Antibody edits against ribosomal protein bL21

The antibody Fv covers a surface of loops and strands on bL21, a protein of the large subunit of the bacterial ribosome. This surface mixes hydrophobic, polar and charged side chains. All structures and binding effects here are predicted by computer, and none has been measured.

Target sequence: MYAVIKTGGKQYRVKEGDVLKIEQLPFDIGHVIDFTEILMIINGDKTTFGTPFIAKASVKAEVIAQGRHKKIKIIKFRRRKHHMKHMGHRQNFTEIKITAIA

Starting heavy and light chains: VH: QVQLQQSGSEMARPGASVKLPCKASGDTFTRHAIHWVKQRHGHGPEWIGNIFPSNDNINYAEKFKNKVTLTVDRSSRTVYMHLSRLTSEDSAVYYCTRRYKDLGLYYWGQGTSLTVSS VL: DILMTQTPLSLPVSLGDQASISCRSSQNLLFNNVNNYLEWYLQRPGQSPKLLIYKASNRVSGVPDRFSGSGSGTDFTLKISRVEAEDLGIYYCFQPIQFPLTFGGGTKLEIK

Predicted complex (target, then binder):
């Protein structure tokens, strides 16, 4: 069974047991999050769509880490100067493990 | 039994730096962020930031980002708050605090009273 | 930033009175339509803050049942059904769901 959840302005396709990094939330390791903004559930050959969210559906996840992404080198070409410019960006994340889809 | 031990009083001169310890004892050190809170005399508390001892992940309130640095020494189970370029505005009680499970900030140090004067 | 506004700033009472303290947040504290992340703390003179209520309405173990929290979204209330001397001090609300985490300005519960 898969679900598509919306959190932090992003969408994630998840199944029970998945580990993923999401937009940071201010919770300690071990905290259980209930996601209720569920766009879609796929159960075998049956797909349920929300309008925009499926009523009374939820996905439970446990916080397993808080961290920052490694710096990402961003190469930009400026129209006026034609130079490569390296930029580093780090964003904080919350790493979660999906424990239940209902 | 979880306890957070802080120094009682610290004195410093304007322009100096100070390093305030928060030593944790009790259960799992690495699962919970250690939060820092500033309270000036006669004022409400202000959240400064937190640090996760497991990987040194840090969050600062913007107002403290250039004043405060949080570090951890895992071997001594101690979190440090470094305050730089001290002014009289930094005179306050500083608490370290931690959550209990998914409840709120249940464990508090006794607070360190910092006095910045010439 | 989520602004936390408490009223009243001072609440004079007699022992045995009911007391009611209000907290309003500038943003909705109902997270994912499940939990209202609003906490109440008491700070007695010379002491660290003490957690009383979490998730708007849940008493921490050992907190007397004369304390009750209620409310949802942006409006929250702490009630004390019969004030005792040990309840005197400054009450703070707190939101733990959005960085920076923020306290209310406080409500001082004091003897008339």
């Amino acid at each position: 069974m898969y679900a598509v959840i919306k959190t932090g302005g992003k969408q994630y396709r998840v199944k029970e047991g998945d580990v993923l990094k999401i937009e940071q939330l201010p919770f300690d390791i071990g905290h259980v999050i209930d996601f209720t903004e569920i766009l879609m559930i796929i159960n075998g050959d049956k797909t349920t769509f929300g309008t925009p969210f499926i009523a009374k559906a939820s996905v439970k996840a446990e916080v397993i880490a808080q961290g920052r992404h490694k710096k990402i080198k961003i190469i930009k070409f400026r129209r006026r100067k034609h130079h490569m410019k390296h930029m580093g960006h780090r964003q904080n994340f919350t790493e979660i493990k999906i424990t239940a889809i209902a | 039994q979880v306890q957070l031990q802080q120094s009682g009083s610290e004195m410093a001169r304007p322009g100096a730096s100070v390093k305030l310890p928060c030593k944790a004892s009790g259960d799992t050190f690495t699962r919970h962020a250690i939060h820092w809170v500033k309270q000036r005399h006669g004022h409400g508390p202000e959240w400064i930031g937190n640090i996760f001892p497991s990987n040194d992940n840090i969050n600062y309130a913007e107002k403290f980002k250039n004043k405060v640095t949080l570090t951890v020494d895992r071997s001594s189970r101690t979190v440090y708050m470094h305050l730089s370029r001290l002014t009289s505005e930094d005179s306050a009680v500083y608490y370290c605090t931690r959550r209990y499970k998914d409840l709120g900030l249940y464990y508090w140090g006794q607070g360190t009273s910092l006095t910045v004067s010439s | 930033d989520i602004l936390m506004t408490q009223t009243p700033l001072s609440l004079p009472v007699s022992l045995g009175d009911q007391a009611s303290i209000s907290c309003r947040s500038s943003q909705n504290l109902l997270f994912n339509n499940v939990n209202n992340y609003l906490e109440w703390y008491l700070q007695r003179p010379g002491q660290s803050p003490k957690l009383l209520i979490y998730k708007a309405s849940n008493r921490v173990s050992g907190v007397p049942d004369r304390f009750s929290g209620s409310g949802s979204g942006t409006d929250f209330t702490l009630k004390i059904s019969r004030v005792e001397a040990e309840d005197l001090g400054i009450y703070y609300c707190f939101q733990p769901i959005q960085f920076p985490l923020t306290f209310g300005g406080g409500t001082k519960l004091e003897i008339k």

Numbering runs sequentially along each chain. Each mutant is made from and compared with the parent, the best design so far.

1. Heavy Phe52 rests against target Asp28 and Gln66, so what does p.Phe52Tyr do? By the model, the mutant is more likely to bind, and it becomes the parent. Tyr52 stays against Gln66 and hydrogen-bonds to the backbone of target Phe27. The added hydroxyl probably anchors a ring that already fits.

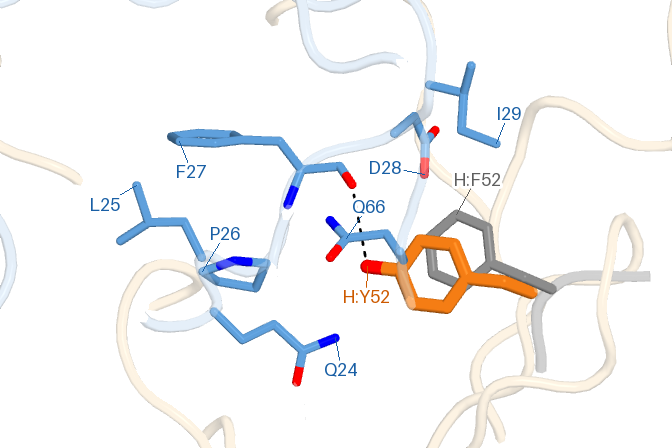
Heavy p.Phe52Tyr near target Phe27, Asp28 and Gln66, with the old side chain gray, the new one orange and target residues blue. Here and below, any dashes link polar atoms that lie close in one sampled model; only those that persist from model to model count as bonds in the text.

2. What follows from heavy p.Ile58Asn and p.Asn59Thr with light p.Phe31Glu and p.Asn32Trp? Ile58 grazes target Asn92 and Asn59 hydrogen-bonds to it; Phe31 lies on target Leu25, Phe27 and Ile33, while Asn32 holds target residues 34 to 36. The model finds binding less likely. Asn58 gains hydrogen bonds to target Arg68 and Asn92, but Glu31 and Trp32 hardly reach the target. Their lost packing and backbone bonds may outweigh the gain.

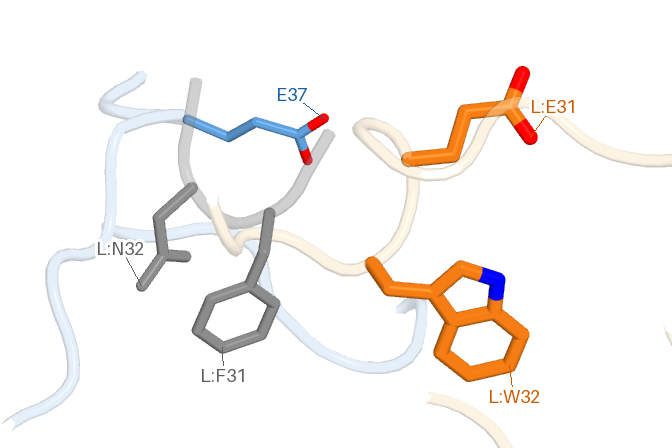
Light p.Asn32Trp and p.Phe31Glu near target Glu37, with the old binder overlaid on the new pose.

3. Heavy Thr30 brushes target Ile29, Tyr52 holds Phe27 and Gln66, Asn57 contacts Gln24, Gln66 and Gly67, and light Ile97 meets Phe27. How do heavy p.Thr30Asn, p.Tyr52Asn and p.Asn57Ser fare with light p.Ile97Met? This mutant is far less likely to bind in the model. Of the four, only Ser57 keeps a firm contact, on target Gly67. Shorter side chains at 52 and 57 plausibly leave gaps, though the edits cannot be separated.

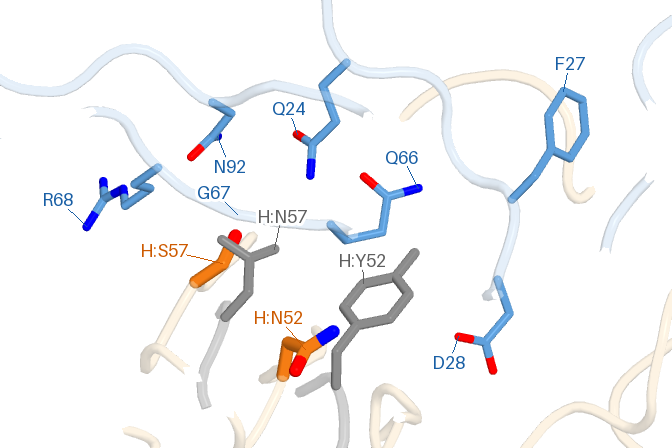
Heavy p.Asn57Ser and p.Tyr52Asn near target Gln24, Phe27, Gln66 and Gly67.

4. What about heavy p.Arg31Leu and p.His32Glu with light p.Phe31Ile and p.Ile97Leu? Arg31 and His32 hydrogen-bond to target Ile29 and Asp28 respectively, and both light residues lean on target Phe27. Predicted binding becomes far less likely. No reliable pose emerges, so repulsion between Glu32 and Asp28 is just one possible cause.

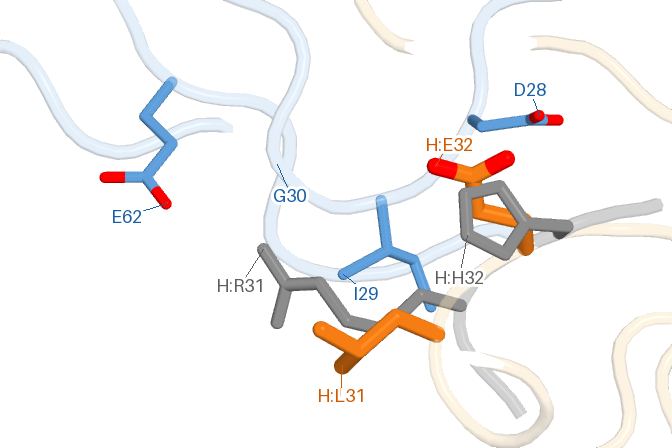
Heavy p.Arg31Leu and p.His32Glu near target Asp28 and Ile29.

5. Heavy Tyr52 and Asn55 bond to the target backbone at Phe27 and Gln66, Ile58 skims Asn92, and light Tyr37 sits on Phe27. Where do heavy p.Tyr52Leu, p.Asn55Thr and p.Ile58Glu lead, together with light p.Tyr37Met? The model rates the mutant much less likely to bind. It cannot place the antibody with confidence; removing two rings around target Phe27 may contribute.

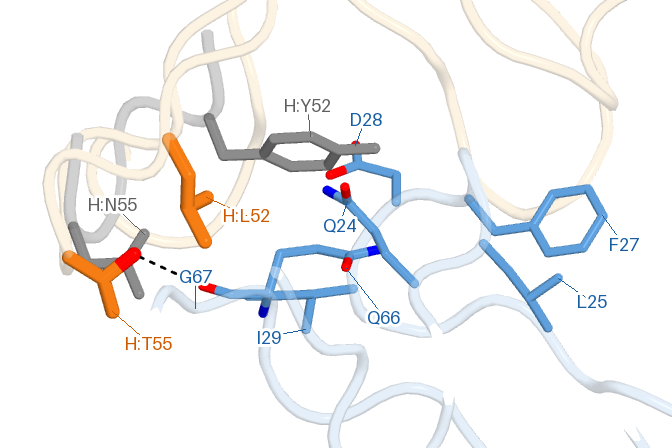
Heavy p.Tyr52Leu and p.Asn55Thr near target Phe27, Gln66 and Gly67.

6. With heavy Tyr52 bridging target Phe27 and Gln66, what is the effect of p.Tyr52Gln alone? Binding is far less likely, by the model. Gln52 only skims target Asp28 and Ile29, and heavy Arg31 and His32 lose their hydrogen bonds to that loop. A flexible amide apparently cannot support this region as the ring does.

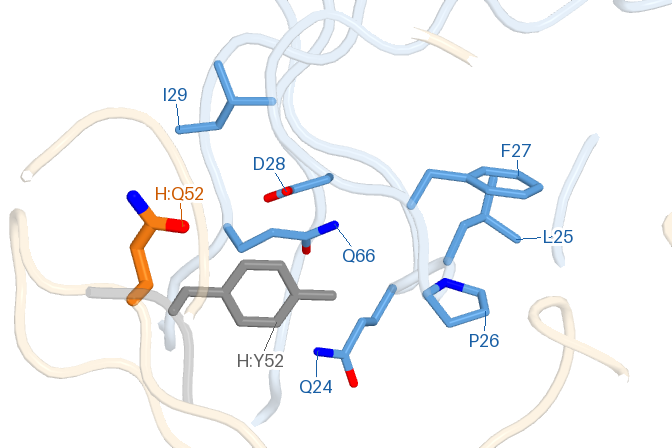
Heavy p.Tyr52Gln near target Phe27, Asp28, Ile29 and Gln66.

7. How does heavy p.Tyr52Asn fare alone, replacing the same contacts with target Phe27 and Gln66? The model makes it less likely to bind. Asn52 scarcely reaches Gln66, and the light chain loses some packing on target Phe27 and Ile33. Asparagine seems too short to span the gap.

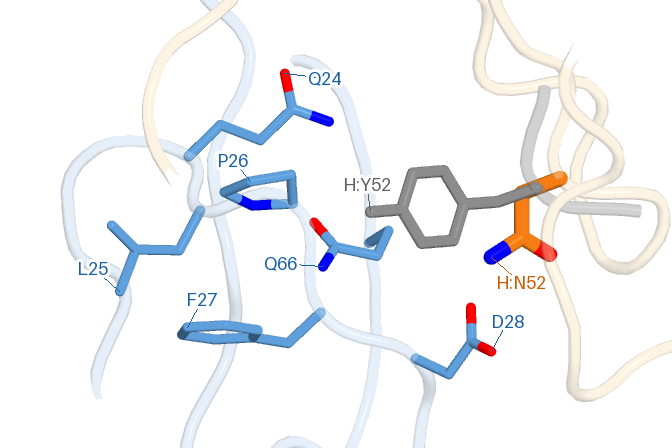
Heavy p.Tyr52Asn near target Phe27 and Gln66.

8. The backbone of heavy Ala33 hydrogen-bonds to target Asp28; what happens with p.Ala33Glu? The mutant is much less likely to bind, according to the model. No dependable pose is found, but a larger, acidic side chain could both crowd and repel Asp28.

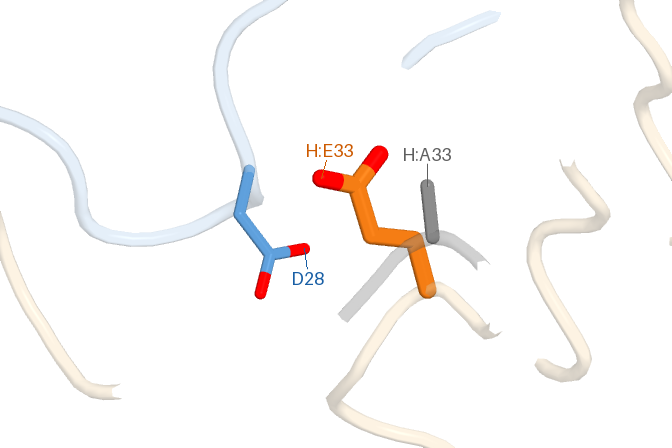
Heavy p.Ala33Glu near target Asp28.

9. What comes of heavy p.His32Tyr with light p.Val34Lys, where His32 hydrogen-bonds and packs against target Asp28 and Val34 touches target Thr36? The model judges binding more likely, and both edits enter the parent. Tyr32 keeps the packing, Lys34 forms a salt bridge with target Asp34, and heavy Arg99 gains one with Asp28. Charge pairing may explain the gain, although neither edit is tested alone.

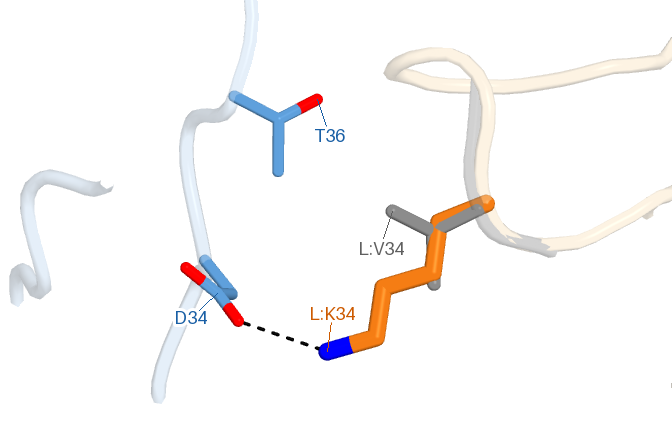
Light p.Val34Lys near target Asp34 and Thr36.

10. Heavy Asn57 lies on target Gln66 and Gly67, while heavy Ile58, light Asn33 and light Pro96 graze target Asn92, Thr36 and Pro26 respectively. What do heavy p.Asn57Leu and p.Ile58Thr do alongside light p.Asn33Arg and p.Pro96Ser? This mutant is more likely to bind in the model, and all four edits carry forward. Leu57 extends the packing to target Arg68, and the Thr58 backbone bonds to Asn92. Arg33 bonds to the Thr36 backbone and rests on target Phe53, while Ser96 stays marginal. Broader coverage of the site's edges is a plausible reason.

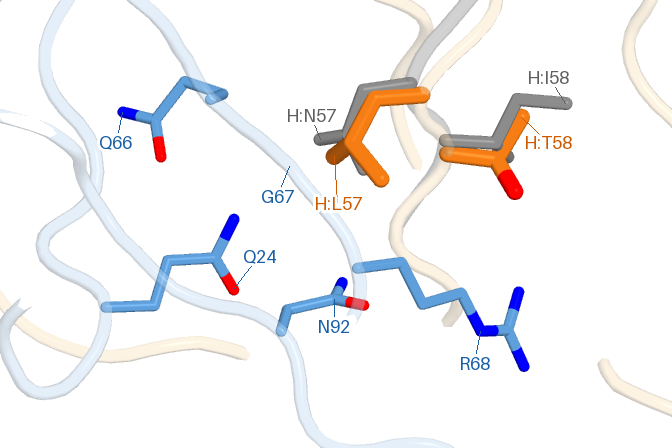
Heavy p.Asn57Leu and p.Ile58Thr near target Gln66, Gly67, Arg68 and Asn92.

11. How does the parent respond to heavy p.Arg31Lys, p.Arg99Ser and p.Asp102Ser with light p.Arg33Lys? Arg31 holds target Ile29, Arg99 holds Pro26 and Asp28, Asp102 brushes His31, and Arg33 holds Thr36 and Phe53. By the model, binding becomes far less likely. Ser99 hydrogen-bonds to Asp28 and Ser102 meets His31, but the salt bridge and the bonds to the target backbone at Pro26, Ile29 and Thr36 disappear. These losses may add up, even with two positive charges retained.

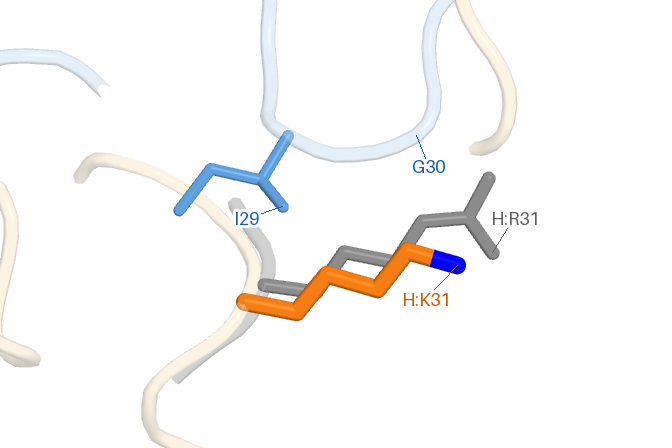
Heavy p.Arg31Lys near target Ile29 and Gly30.

12. Heavy Arg31, Tyr52 and Arg99 grip the target loop from Pro26 to Ile29, and Asp102 skims target His31. What results from heavy p.Arg31Met, p.Tyr52Asn, p.Arg99Tyr and p.Asp102Leu? The model considers this mutant far less likely to bind. Leu102 settles on His31, but the other three make only glancing contact, probably releasing the loop. Asn52 has already proved unfavorable alone.

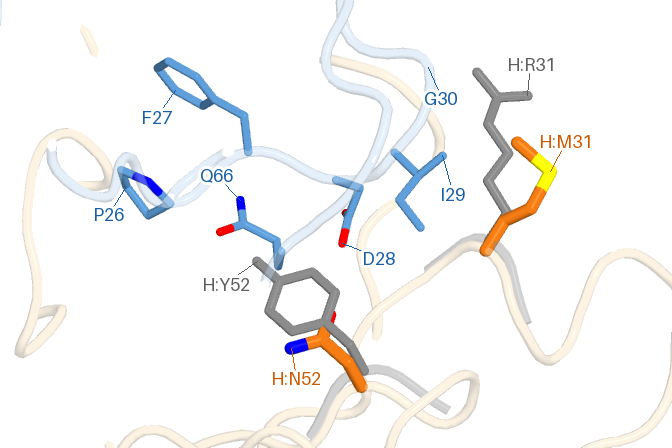
Heavy p.Tyr52Asn and p.Arg31Met near target Phe27, Asp28, Ile29 and Gln66.

13. Heavy Arg99 forms a salt bridge with target Asp28 and bonds to the Pro26 backbone, so what does p.Arg99Asn do by itself? The mutant is about as likely to bind, by the model, and the parent stays. Asn99 hydrogen-bonds to Asp28, suggesting that a neutral polar partner suffices and that this salt bridge is dispensable.

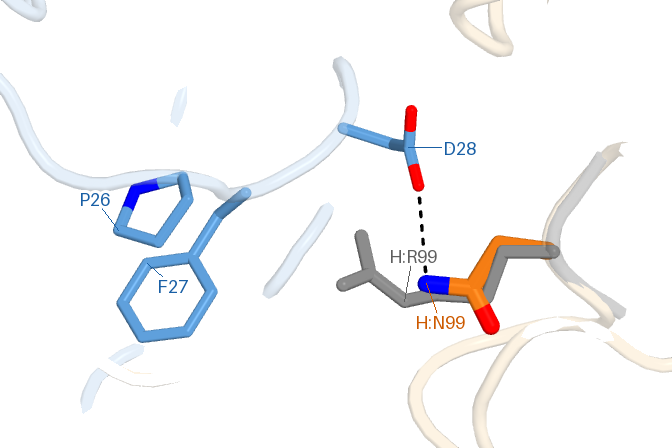
Heavy p.Arg99Asn near target Pro26, Phe27 and Asp28.

14. What happens with heavy p.Tyr52Lys and p.Thr58Ile, given that Tyr52 contacts target Phe27 and Gln66 and the Thr58 backbone bonds to Asn92? Modelled binding is much less likely. Lys52 lies on target Ile29 instead, and Ile58 loses the bond. Since earlier parents carry Ile58, the missing ring is the stronger suspect.

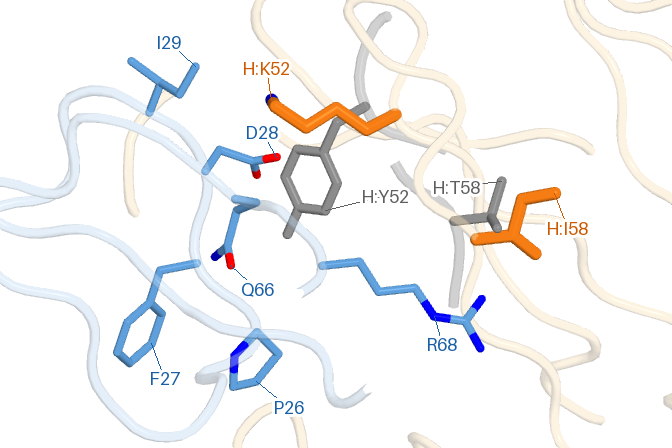
Heavy p.Tyr52Lys and p.Thr58Ile near target Phe27, Ile29, Gln66 and Arg68.

15. Heavy Asn55 bonds to the backbone of target Gln66, and Leu57 covers Gln66 through Arg68. How do p.Asn55Gln and p.Leu57Thr compare? The model sees little change in the likelihood of binding, so neither is kept. Gln55 retains the bond and packs against target Ala65 and Gln66. Thr57 bonds to the Gln66 backbone and trades Arg68 for Asn92, an apparently even exchange.

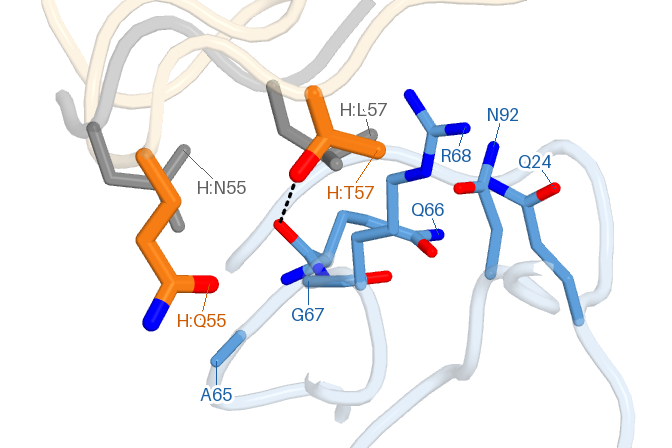
Heavy p.Leu57Thr and p.Asn55Gln near target Ala65, Gln66, Arg68 and Asn92.

The best design is mutant 10, which the model finds far more likely to bind than the start, with a confidently predicted interface. It carries heavy Tyr32, Tyr52, Leu57 and Thr58, and light Arg33, Lys34 and Ser96.

Its sequences: VH: QVQLQQSGSEMARPGASVKLPCKASGDTFTRYAIHWVKQRHGHGPEWIGNIYPSNDLTNYAEKFKNKVTLTVDRSSRTVYMHLSRLTSEDSAVYYCTRRYKDLGLYYWGQGTSLTVSS VL: DILMTQTPLSLPVSLGDQASISCRSSQNLLFNRKNNYLEWYLQRPGQSPKLLIYKASNRVSGVPDRFSGSGSGTDFTLKISRVEAEDLGIYYCFQSIQFPLTFGGGTKLEIK

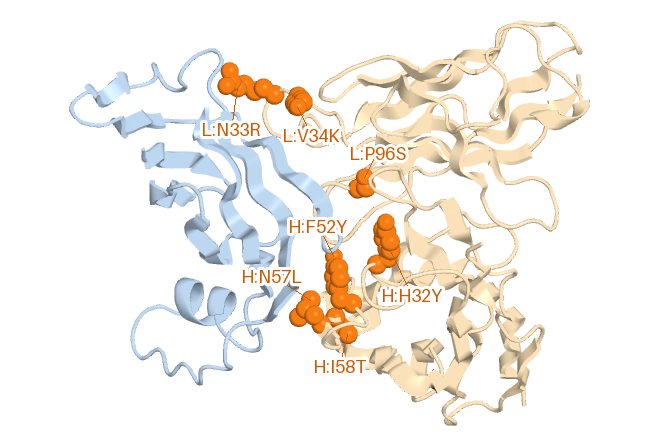
The final complex, with the target pale blue, the binder pale orange and side chains that differ from the start as orange spheres.

The predictions favor a firm hold on the target loop from Gln24 to Ile29. Heavy 52 wants an aromatic ring, preferably tyrosine, reaching the Phe27 backbone and Gln66. Target Asp28 suits a small heavy Ala33, a ring at heavy 32 and a hydrogen-bond donor such as arginine or asparagine at heavy 99, while heavy Arg31 holds Ile29. Light Phe31, Tyr37, Phe99 and Leu101 supply hydrophobic cover for target Leu25, Pro26, Phe27 and Ile33.

At the edges, the favored design offers light Lys34 to target Asp34, and light Asn32 and Arg33 to the Thr36 backbone. Heavy 55 and 57 tolerate some variation while staying in contact with the Gln66 strand, though these preferences come from combined edits. The predictions argue against non-aromatic residues at heavy 52, acidic side chains beside target Asp28, and giving up several backbone hydrogen bonds at once.